Designing a nanobody against an ethyl tert-butyl ether degradation protein

The target was an ethyl tert-butyl ether degradation protein from Betaproteobacteria, or possibly one domain of it.

Target sequence: MEDRVVIKVSVYYPYTPDNRFDFTYYCNEHMPMVKDRLGDACQGIAVDRGISAEAPGSEPLYAAVCHLFFNSVEDFGAAFAPHEKEIMEDIPNYTDIKPVIQISEVLINARRSEHGPFHLHLPDTTA

Starting nanobody, numbered sequentially along the chain: EVQLVESGGGVVQPGGSLRLSCVASRITFGITFSAWYRQTPGNQRDWLATILFLGLELYADSVKGRFTVSRDNAKNTVYLQMNSLRPEDTALYYCRDNEQDYWGQGTLVTVSS

Computed backbone of the complex, before any changes:
């Protein structure tokens, strides 16, 4: 693995009471196409269904969130650009929500392994 | 068969500004994206900026806040506005269309007092 900064592209679909989000299409049709088009540049994918916001019984802030992981902003741009139109034109097939996109540097990405202890490795944040 | 031609390079003093242009000549009309790179002698090409089809702009940390990428679709042209130039920005600058995996001749930027 090359010594690169890991980045995350987050696609947020803001919740409104009347919006539709078709998770079956999204998870079974849209996201497999996206993964195929992004190829080896894409290091990981997480897709979330919103459950709630902070207040008890409240609706979530986002109906859905997708996180795409890359080894660099350049890798994301190069992999996504040839397929941007196709990916964006598929959005009406699962939602009429206008997504909001944020690109972030991943400072910590720790997950418990299936059968091992959970360890947190702190990042080097020096400029 | 997209051909990309960079222009706008030259000699400028530190703190100065230059605007580079990247013109896509035909075959398939419509620049859907473009990326800018630069290269110093003896080193690999460094990515600087990308503008995506819907206008999302991506920047390397070394140029964020000083360089701005933009696009004029009517002219099939992508621009790199370079401000607050430093001697270390001296390099050969290239644009790239990820649909075609090739490099042009580039345009030379020299920042010297």
């Amino acid at each position: 693995m090359e010594d690169r900064v890991v980045i995350k592209v987050s696609v947020y679909y803001p919740y409104t009471p009347d919006n539709r989000f078709d998770f079956t299409y999204y998870c079974n049709e849209h996201m497999p196409m996206v993964k195929d088009r992004l190829g080896d540049a894409c290091q990981g994918i997480a897709v979330d269904r919103g459950i709630s916001a902070e207040a008890p019984g409240s609706e979530p802030l986002y109906a859905a969130v997708c996180h795409l992981f890359f080894n660099s902003v350049e890798d994301f741009g190069a992999a996504f650009a040839p397929h941007e139109k196709e990916i964006m034109e598929d959005i009406p097939n699962y939602t009429d929500i206008k997504p909001v996109i944020q690109i972030s540097e991943v400072l910590i990405n720790a997950r418990r392994s299936e059968h091992g202890p959970f360890h947190l490795h702190l990042p080097d944040t020096t400029a | 068969e997209v051909q990309l031609v960079e222009s706008g390079g030259g000699v400028v003093q530190p703190g100065g500004s230059l605007r580079l242009s990247c013109v896509a000549s035909r075959i398939t009309f419509g620049i859907t994206f473009s990326a800018w790179y630069r290269q110093t002698p003896g080193n690999q090409r460094d990515w600087l900026a990308t503008i995506l089809f819907l206008g999302l702009e991506l920047y390397a940390d070394s140029v964020k806040g000083r360089f701005t990428v933009s696009r004029d679709n009517a002219k099939n042209t992508v621009y790199l506005q370079m401000n607050s130039l430093r001697p270390e920005d001296t390099a050969l600058y290239y644009c790239r269309d990820n649909e075609q995996d090739y490099w042009g001749q580039g345009t030379l930027v020299t920042v010297s007092s």

All structures and outcomes described here were computed, and none was confirmed by experiment.

The first candidate made two swaps in the binder's CDR2 loop, L54->S and L58->V. L54 had rested against target M88 and formed a backbone hydrogen bond to target E84, while L58 had covered target V73 and F76. The variant was predicted to bind about as well as the starting design, which remained the reference. S54 held no steady contact, and V58 kept only F76. The binder also shifted, bringing its W47, F53 and D61 against target A78, M88 and E74, respectively, which may have offset the losses.

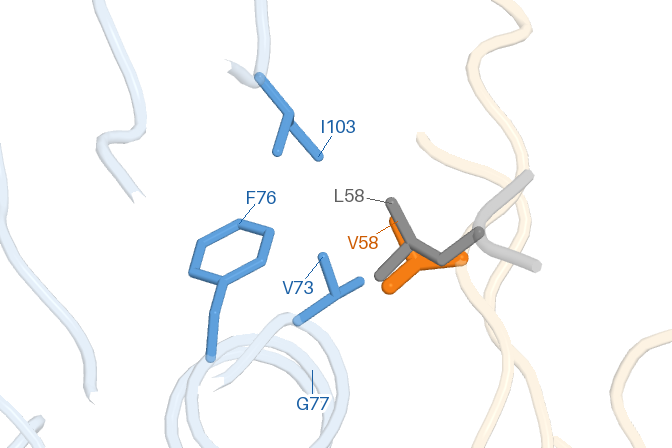
The L58->V swap near target V73, F76, G77 and I103, with the old side chain in gray, the new one in orange and target residues in blue. Here and below, any dashes link polar atoms that lie close in one sampled model; a bond that most other predictions lack is treated as absent in the text.

Next came F53->L, also in CDR2, where the phenylalanine had leaned on target E84 and made a backbone hydrogen bond to it. The computed outcome was positive for binding, and this candidate became the reference. L53 kept both interactions, so the contacts did not explain the gain, although they suggested that an aromatic ring was unnecessary here.

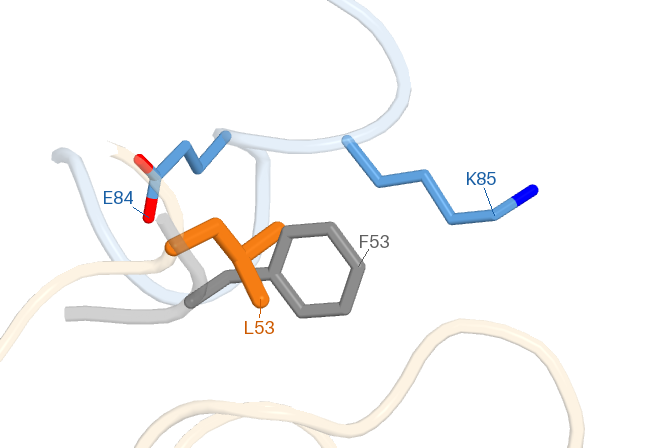
The F53->L swap beside target E84 and K85.

With L53 carried forward, L52->N replaced a CDR2 leucine that had nestled against F76, F80 and A81 in a helical part of the target. The predicted outcome was a large loss of affinity, and the binder could no longer be placed reliably. Asparagine is close to leucine in size, so the likely trouble was polarity: burying an amide against nonpolar side chains costs it hydrogen bonds to water and offers no replacements.

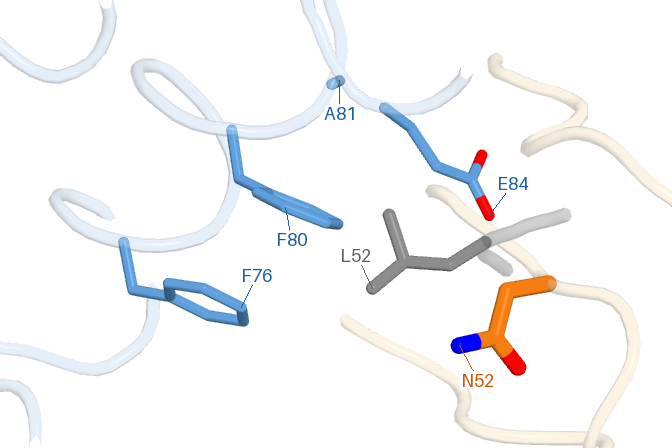
The L52->N swap with target F76, F80, A81 and E84.

L52->R put arginine in place of the same leucine, facing target F76, F80 and A81. This variant was expected to bind far less tightly than the reference. No dependable bound arrangement emerged. A long, charged side chain probably suited this hydrophobic patch no better than a short polar one.

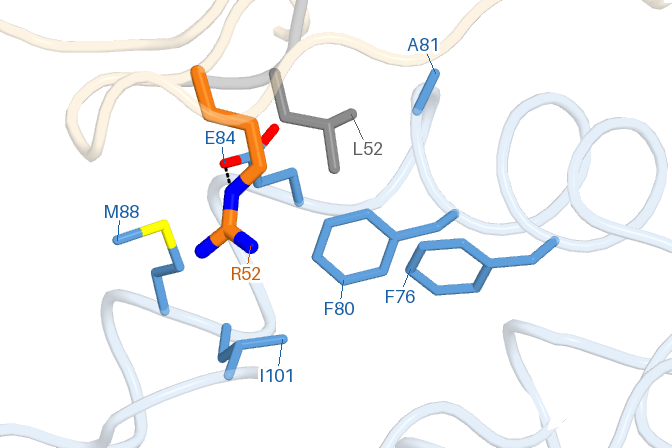
The L52->R swap among target F76, F80, A81, E84, M88 and I101.

The following candidate paired F29->L in CDR1 with L58->G. Binder F29 had only grazed target K85, whereas L58 had lain against target V73 and F76. Compared with the reference, the computed effect on binding was strongly negative, and the binder's placement became uncertain. Stripping away the side chain that covered V73 and F76 was a plausible cause, as was the flexibility glycine adds, but neither swap was tested alone.

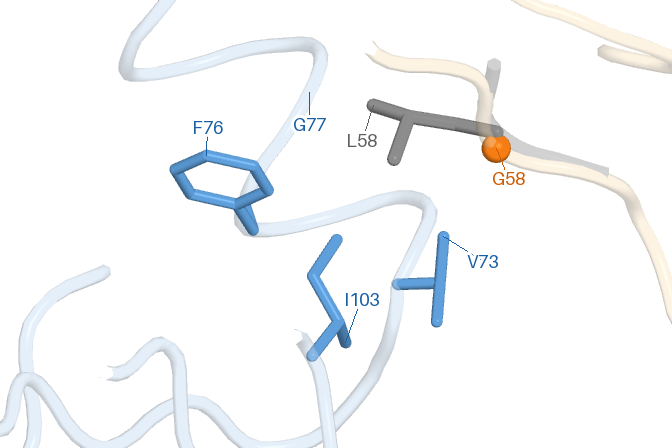
The L58->G swap, with the variant laid onto the earlier design's pose, near target V73, F76, G77 and I103.

L53->K was then combined with E99->L in CDR3. Binder L53 had touched target E84 and shared a backbone hydrogen bond with it, and binder E99 had rested on target P82. For this pair, the prediction was a large drop in affinity, with no trustworthy complex to inspect. A lysine near E84 might look like a ready salt bridge, but exposed charge pairs often gain little over staying in water. The loss could have come from either swap or both.

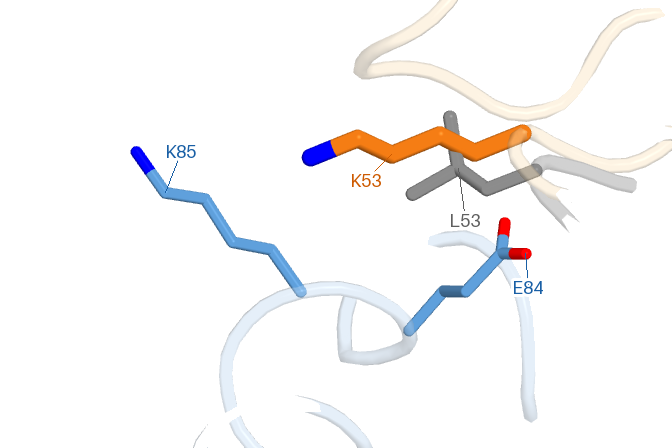
The L53->K swap beside target E84 and K85.

Another pair joined F33->S in CDR1 with E99->K. The old binder residues had contacted target A81 and P82, respectively. The variant was predicted to bind about as well as the reference and was not carried forward. S33 still met A81 and added a hydrogen bond to target E84, while K99 only brushed P82. The new bond may have balanced some lost packing, and neither the ring at 33 nor the negative charge at 99 seemed essential.

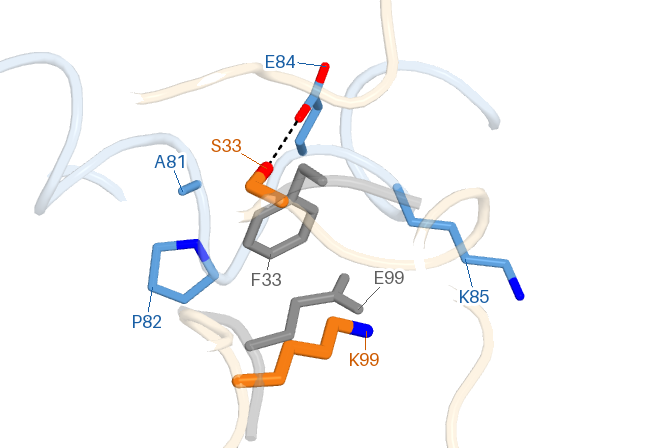
The F33->S and E99->K swaps with target A81, P82, E84 and K85.

The next candidate carried F33->G and, in CDR3, N98->F. Binder F33 had sat against target A81, and N98 had scarcely reached target P82. The computed outcome was strongly positive for binding, so both swaps joined L53 in a new reference. F98 spread across target A78, A81 and P82, while G33 kept only a faint touch on A81. Alanines and proline offer a low, nonpolar surface that probably suited a flat ring. Removing F33 may have made room for it, though the two contributions were not separated.

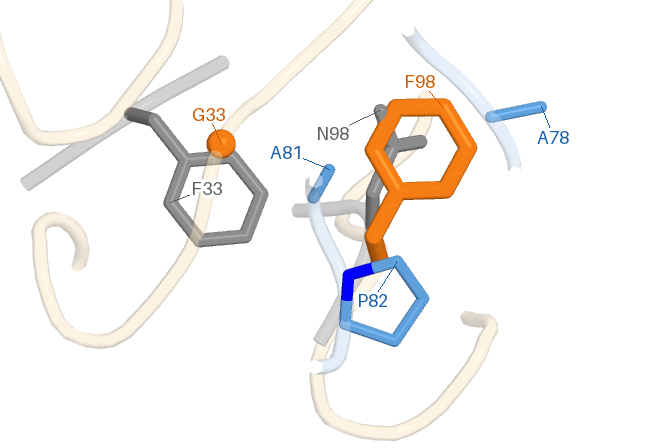
The N98->F and F33->G swaps with target A78, A81 and P82.

L58->Y placed a larger, aromatic side chain where leucine had covered target V73 and F76. The predicted result was a large loss of affinity. Yet Y58 kept those partners and reached target I103, binder Y37 gained packing and a hydrogen bond with target E74, and binder L54 settled against target E84. These contacts did not explain the loss. Tyrosine's bulk or hydroxyl may have fitted poorly, a reminder that additional contacts need not mean a better interface.

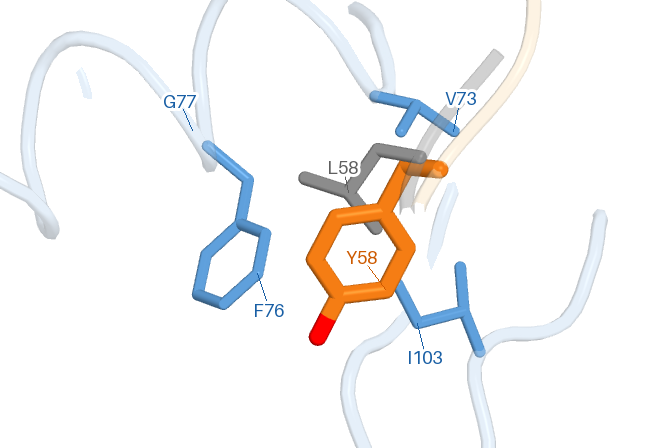
The L58->Y swap near target V73, F76, G77 and I103.

L52->M and F98->W were tried together. Binder L52 had faced target F76, F80 and A81, and F98 had covered target A78, A81 and P82. The variant was expected to bind much less tightly than the reference. W98 kept the same partners, whereas M52 held F76 and F80, left A81, and picked up target G77 and E84. Binder L56 also met F76. Both replacements were hydrophobic, so shape probably mattered at one or both sites.

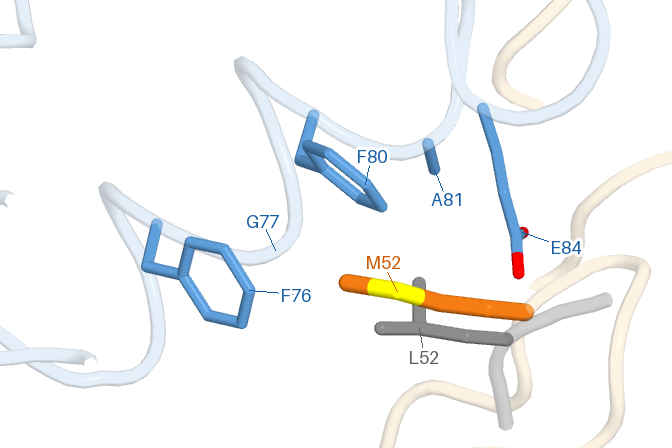
The L52->M swap with target F76, G77, F80, A81 and E84.

G33->L restored a side chain where the binder's glycine had lightly touched target A81. The computed effect on binding was flat, and the reference kept glycine. L33 found no lasting partner. Elsewhere, binder L54 gained packing against target E84, and binder L53 lost contact with target K85. With F98 present, position 33 apparently contributed little and did not have to be tiny.

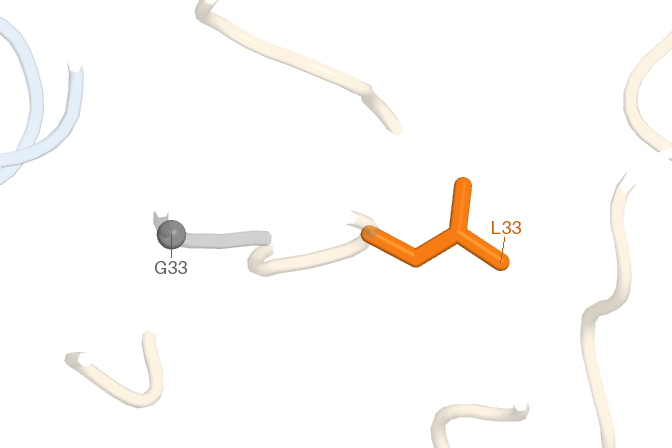
The G33->L swap, with the old binder laid onto the new pose and no target residue close enough to draw.

L54->M changed the CDR2 leucine that had touched target M88 and made a backbone hydrogen bond to target E84. The predicted outcome was a gain of affinity, and M54 entered the reference alongside G33, L53 and F98. It preserved the hydrogen bond and fitted against target F80, E84, M88 and I101. Methionine's longer, unbranched chain probably reached nonpolar surface that neither leucine nor the earlier serine had covered.

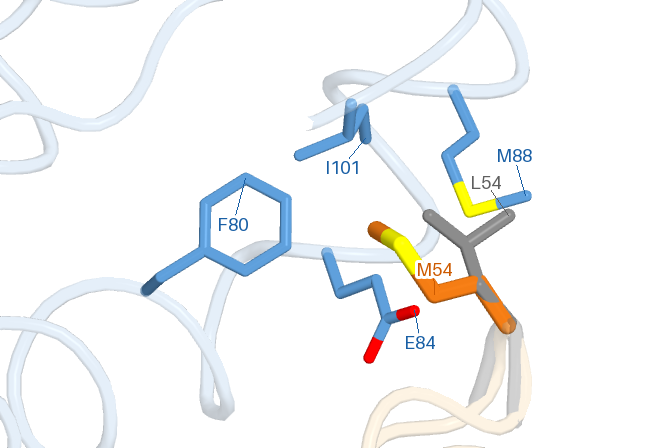
The L54->M swap among target F80, E84, M88 and I101.

In CDR1, T32->S removed a methyl group from a threonine that had skimmed target A81 and P82. The variant was predicted to bind about as tightly as the reference, which stayed unchanged. S32 retained only a light touch on A81, suggesting that the marginal contact with P82 was worth little.

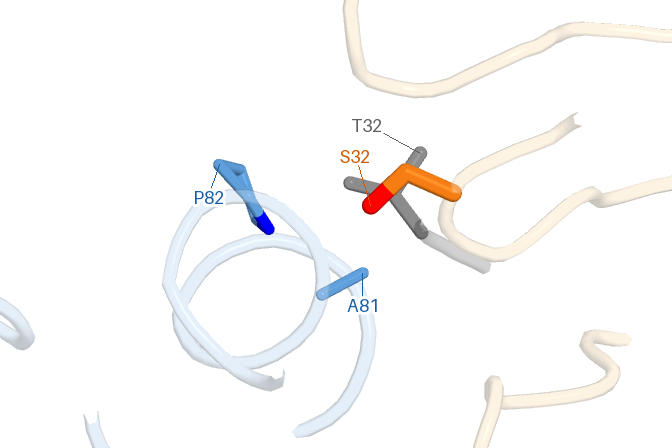
The T32->S swap near target A81 and P82.

E57->T replaced a CDR2 glutamate that had no consistent contact with the target. The computed outcome was neutral for binding, and the swap was not kept. T57 found no partner either. Although it sat between interface residues in the sequence, this side chain seemed to play little part.

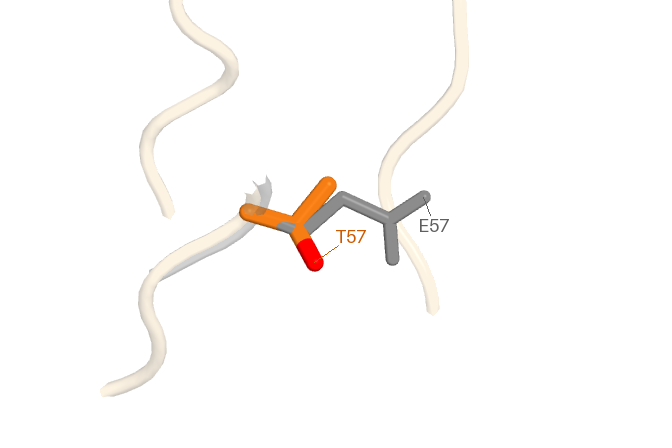
The E57->T swap, with no target residue near enough to draw.

T32->S and E57->T were then combined, altering both the threonine at the edge of target A81 and P82 and the unengaged glutamate. The prediction was essentially no change in affinity, so the reference stood. As in the single swaps, S32 grazed A81 and T57 had no steady partner, with no sign that the two reinforced each other.

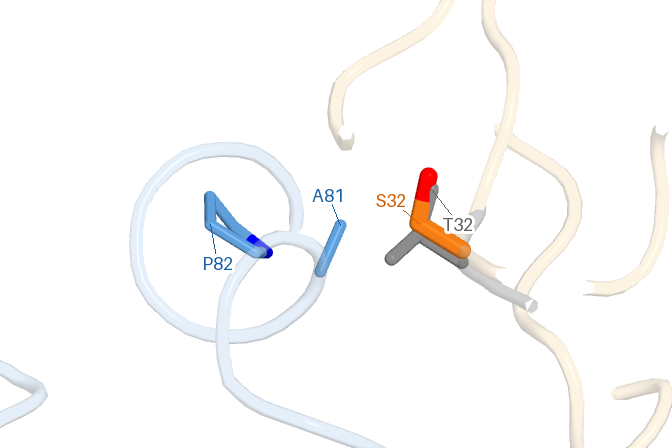
The T32->S swap from this pair, beside target A81 and P82.

T32->S was also paired with Q100->G in CDR3. Binder T32 had brushed target A81 and P82, while Q100 had made no stable contact. This variant was expected to bind about as well as the reference and was set aside. S32 again just reached A81, and G100 remained unengaged, so the glutamine side chain appeared dispensable.

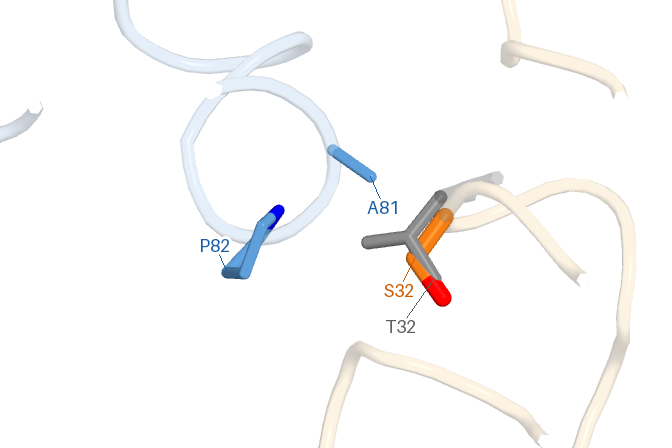
The T32->S swap with target A81 and P82 alongside.

Another candidate combined T32->G with F98->H. Binder T32 had lain at the margin of target A81 and P82, and F98 had pressed against both of those and target A78. Against the reference, the computed outcome was negative for binding. G32 kept the faint contacts, while H98 held A78 and A81 but lost P82. A smaller, more polar ring plausibly covered this surface less well, although a contribution from the glycine could not be excluded.

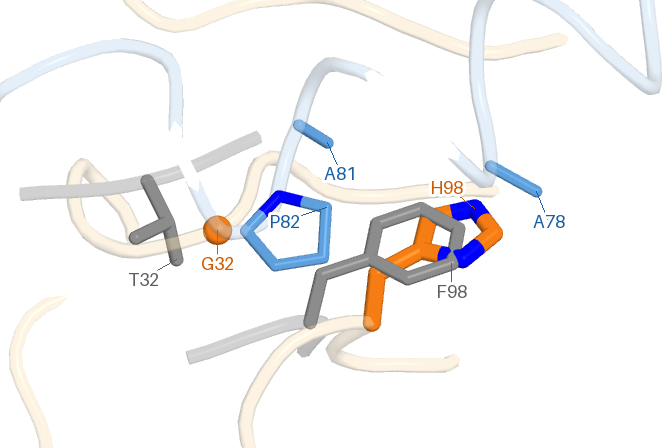
The F98->H and T32->G swaps with target A78, A81 and P82.

I31->A shortened a CDR1 isoleucine that had made glancing contact with target K85. The predicted outcome was no appreciable change in affinity, and the reference kept isoleucine. A31 had no steady contact, which suggested that the touch on K85 had added little.

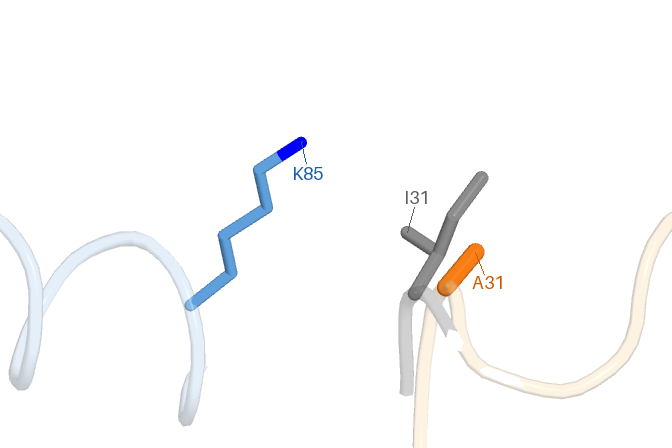
The I31->A swap near target K85.

The best design overall carried F33->G, F53->L, L54->M and N98->F. It was predicted to bind far better than the starting nanobody, with moderate confidence in the modelled interface.

Final sequence: EVQLVESGGGVVQPGGSLRLSCVASRITFGITGSAWYRQTPGNQRDWLATILLMGLELYADSVKGRFTVSRDNAKNTVYLQMNSLRPEDTALYYCRDFEQDYWGQGTLVTVSS

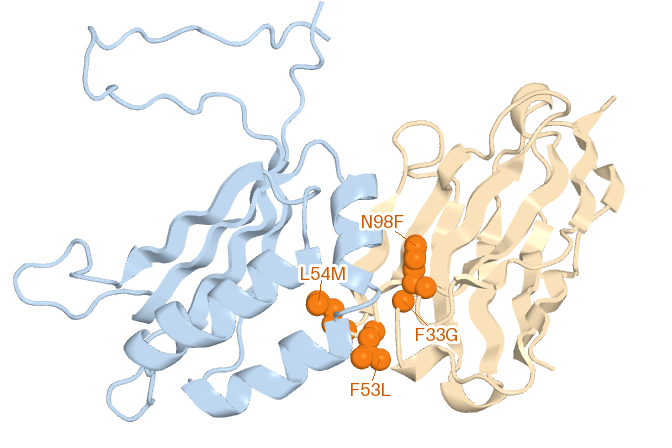
The whole final complex, with the target in pale blue, the binder in pale orange and the side chains that differ from the start as orange spheres.

Taken together, the predictions favored a binder that laid well-fitted hydrophobic side chains along the target's helical surface from V73 to M88. CDR2 carried most of the interface, with leucine at 52 against target F76, F80 and A81, leucine at 58 over target V73 and F76, and methionine at 54 reaching target F80, M88 and I101. Leucine was preferred to phenylalanine at 53, and both 53 and 54 made backbone hydrogen bonds to target E84. In CDR3, the favored residue at 98 was phenylalanine, introduced together with glycine at 33 and lying across target A78, A81 and P82. Binder W47 on target V73 and E74, and binder L56 on target I103, completed the interface but were never varied.

The predictions argued against polar or charged residues at binder position 52 and against tyrosine at 58. Glycine at 58, lysine at 53, methionine at 52, and tryptophan or histidine at 98 also looked risky, though each was seen only alongside another swap. Binder positions 31, 32, 33, 57 and 100 tolerated some changes with little computed effect, while the central positions appeared to need nonpolar side chains of a matching size and shape.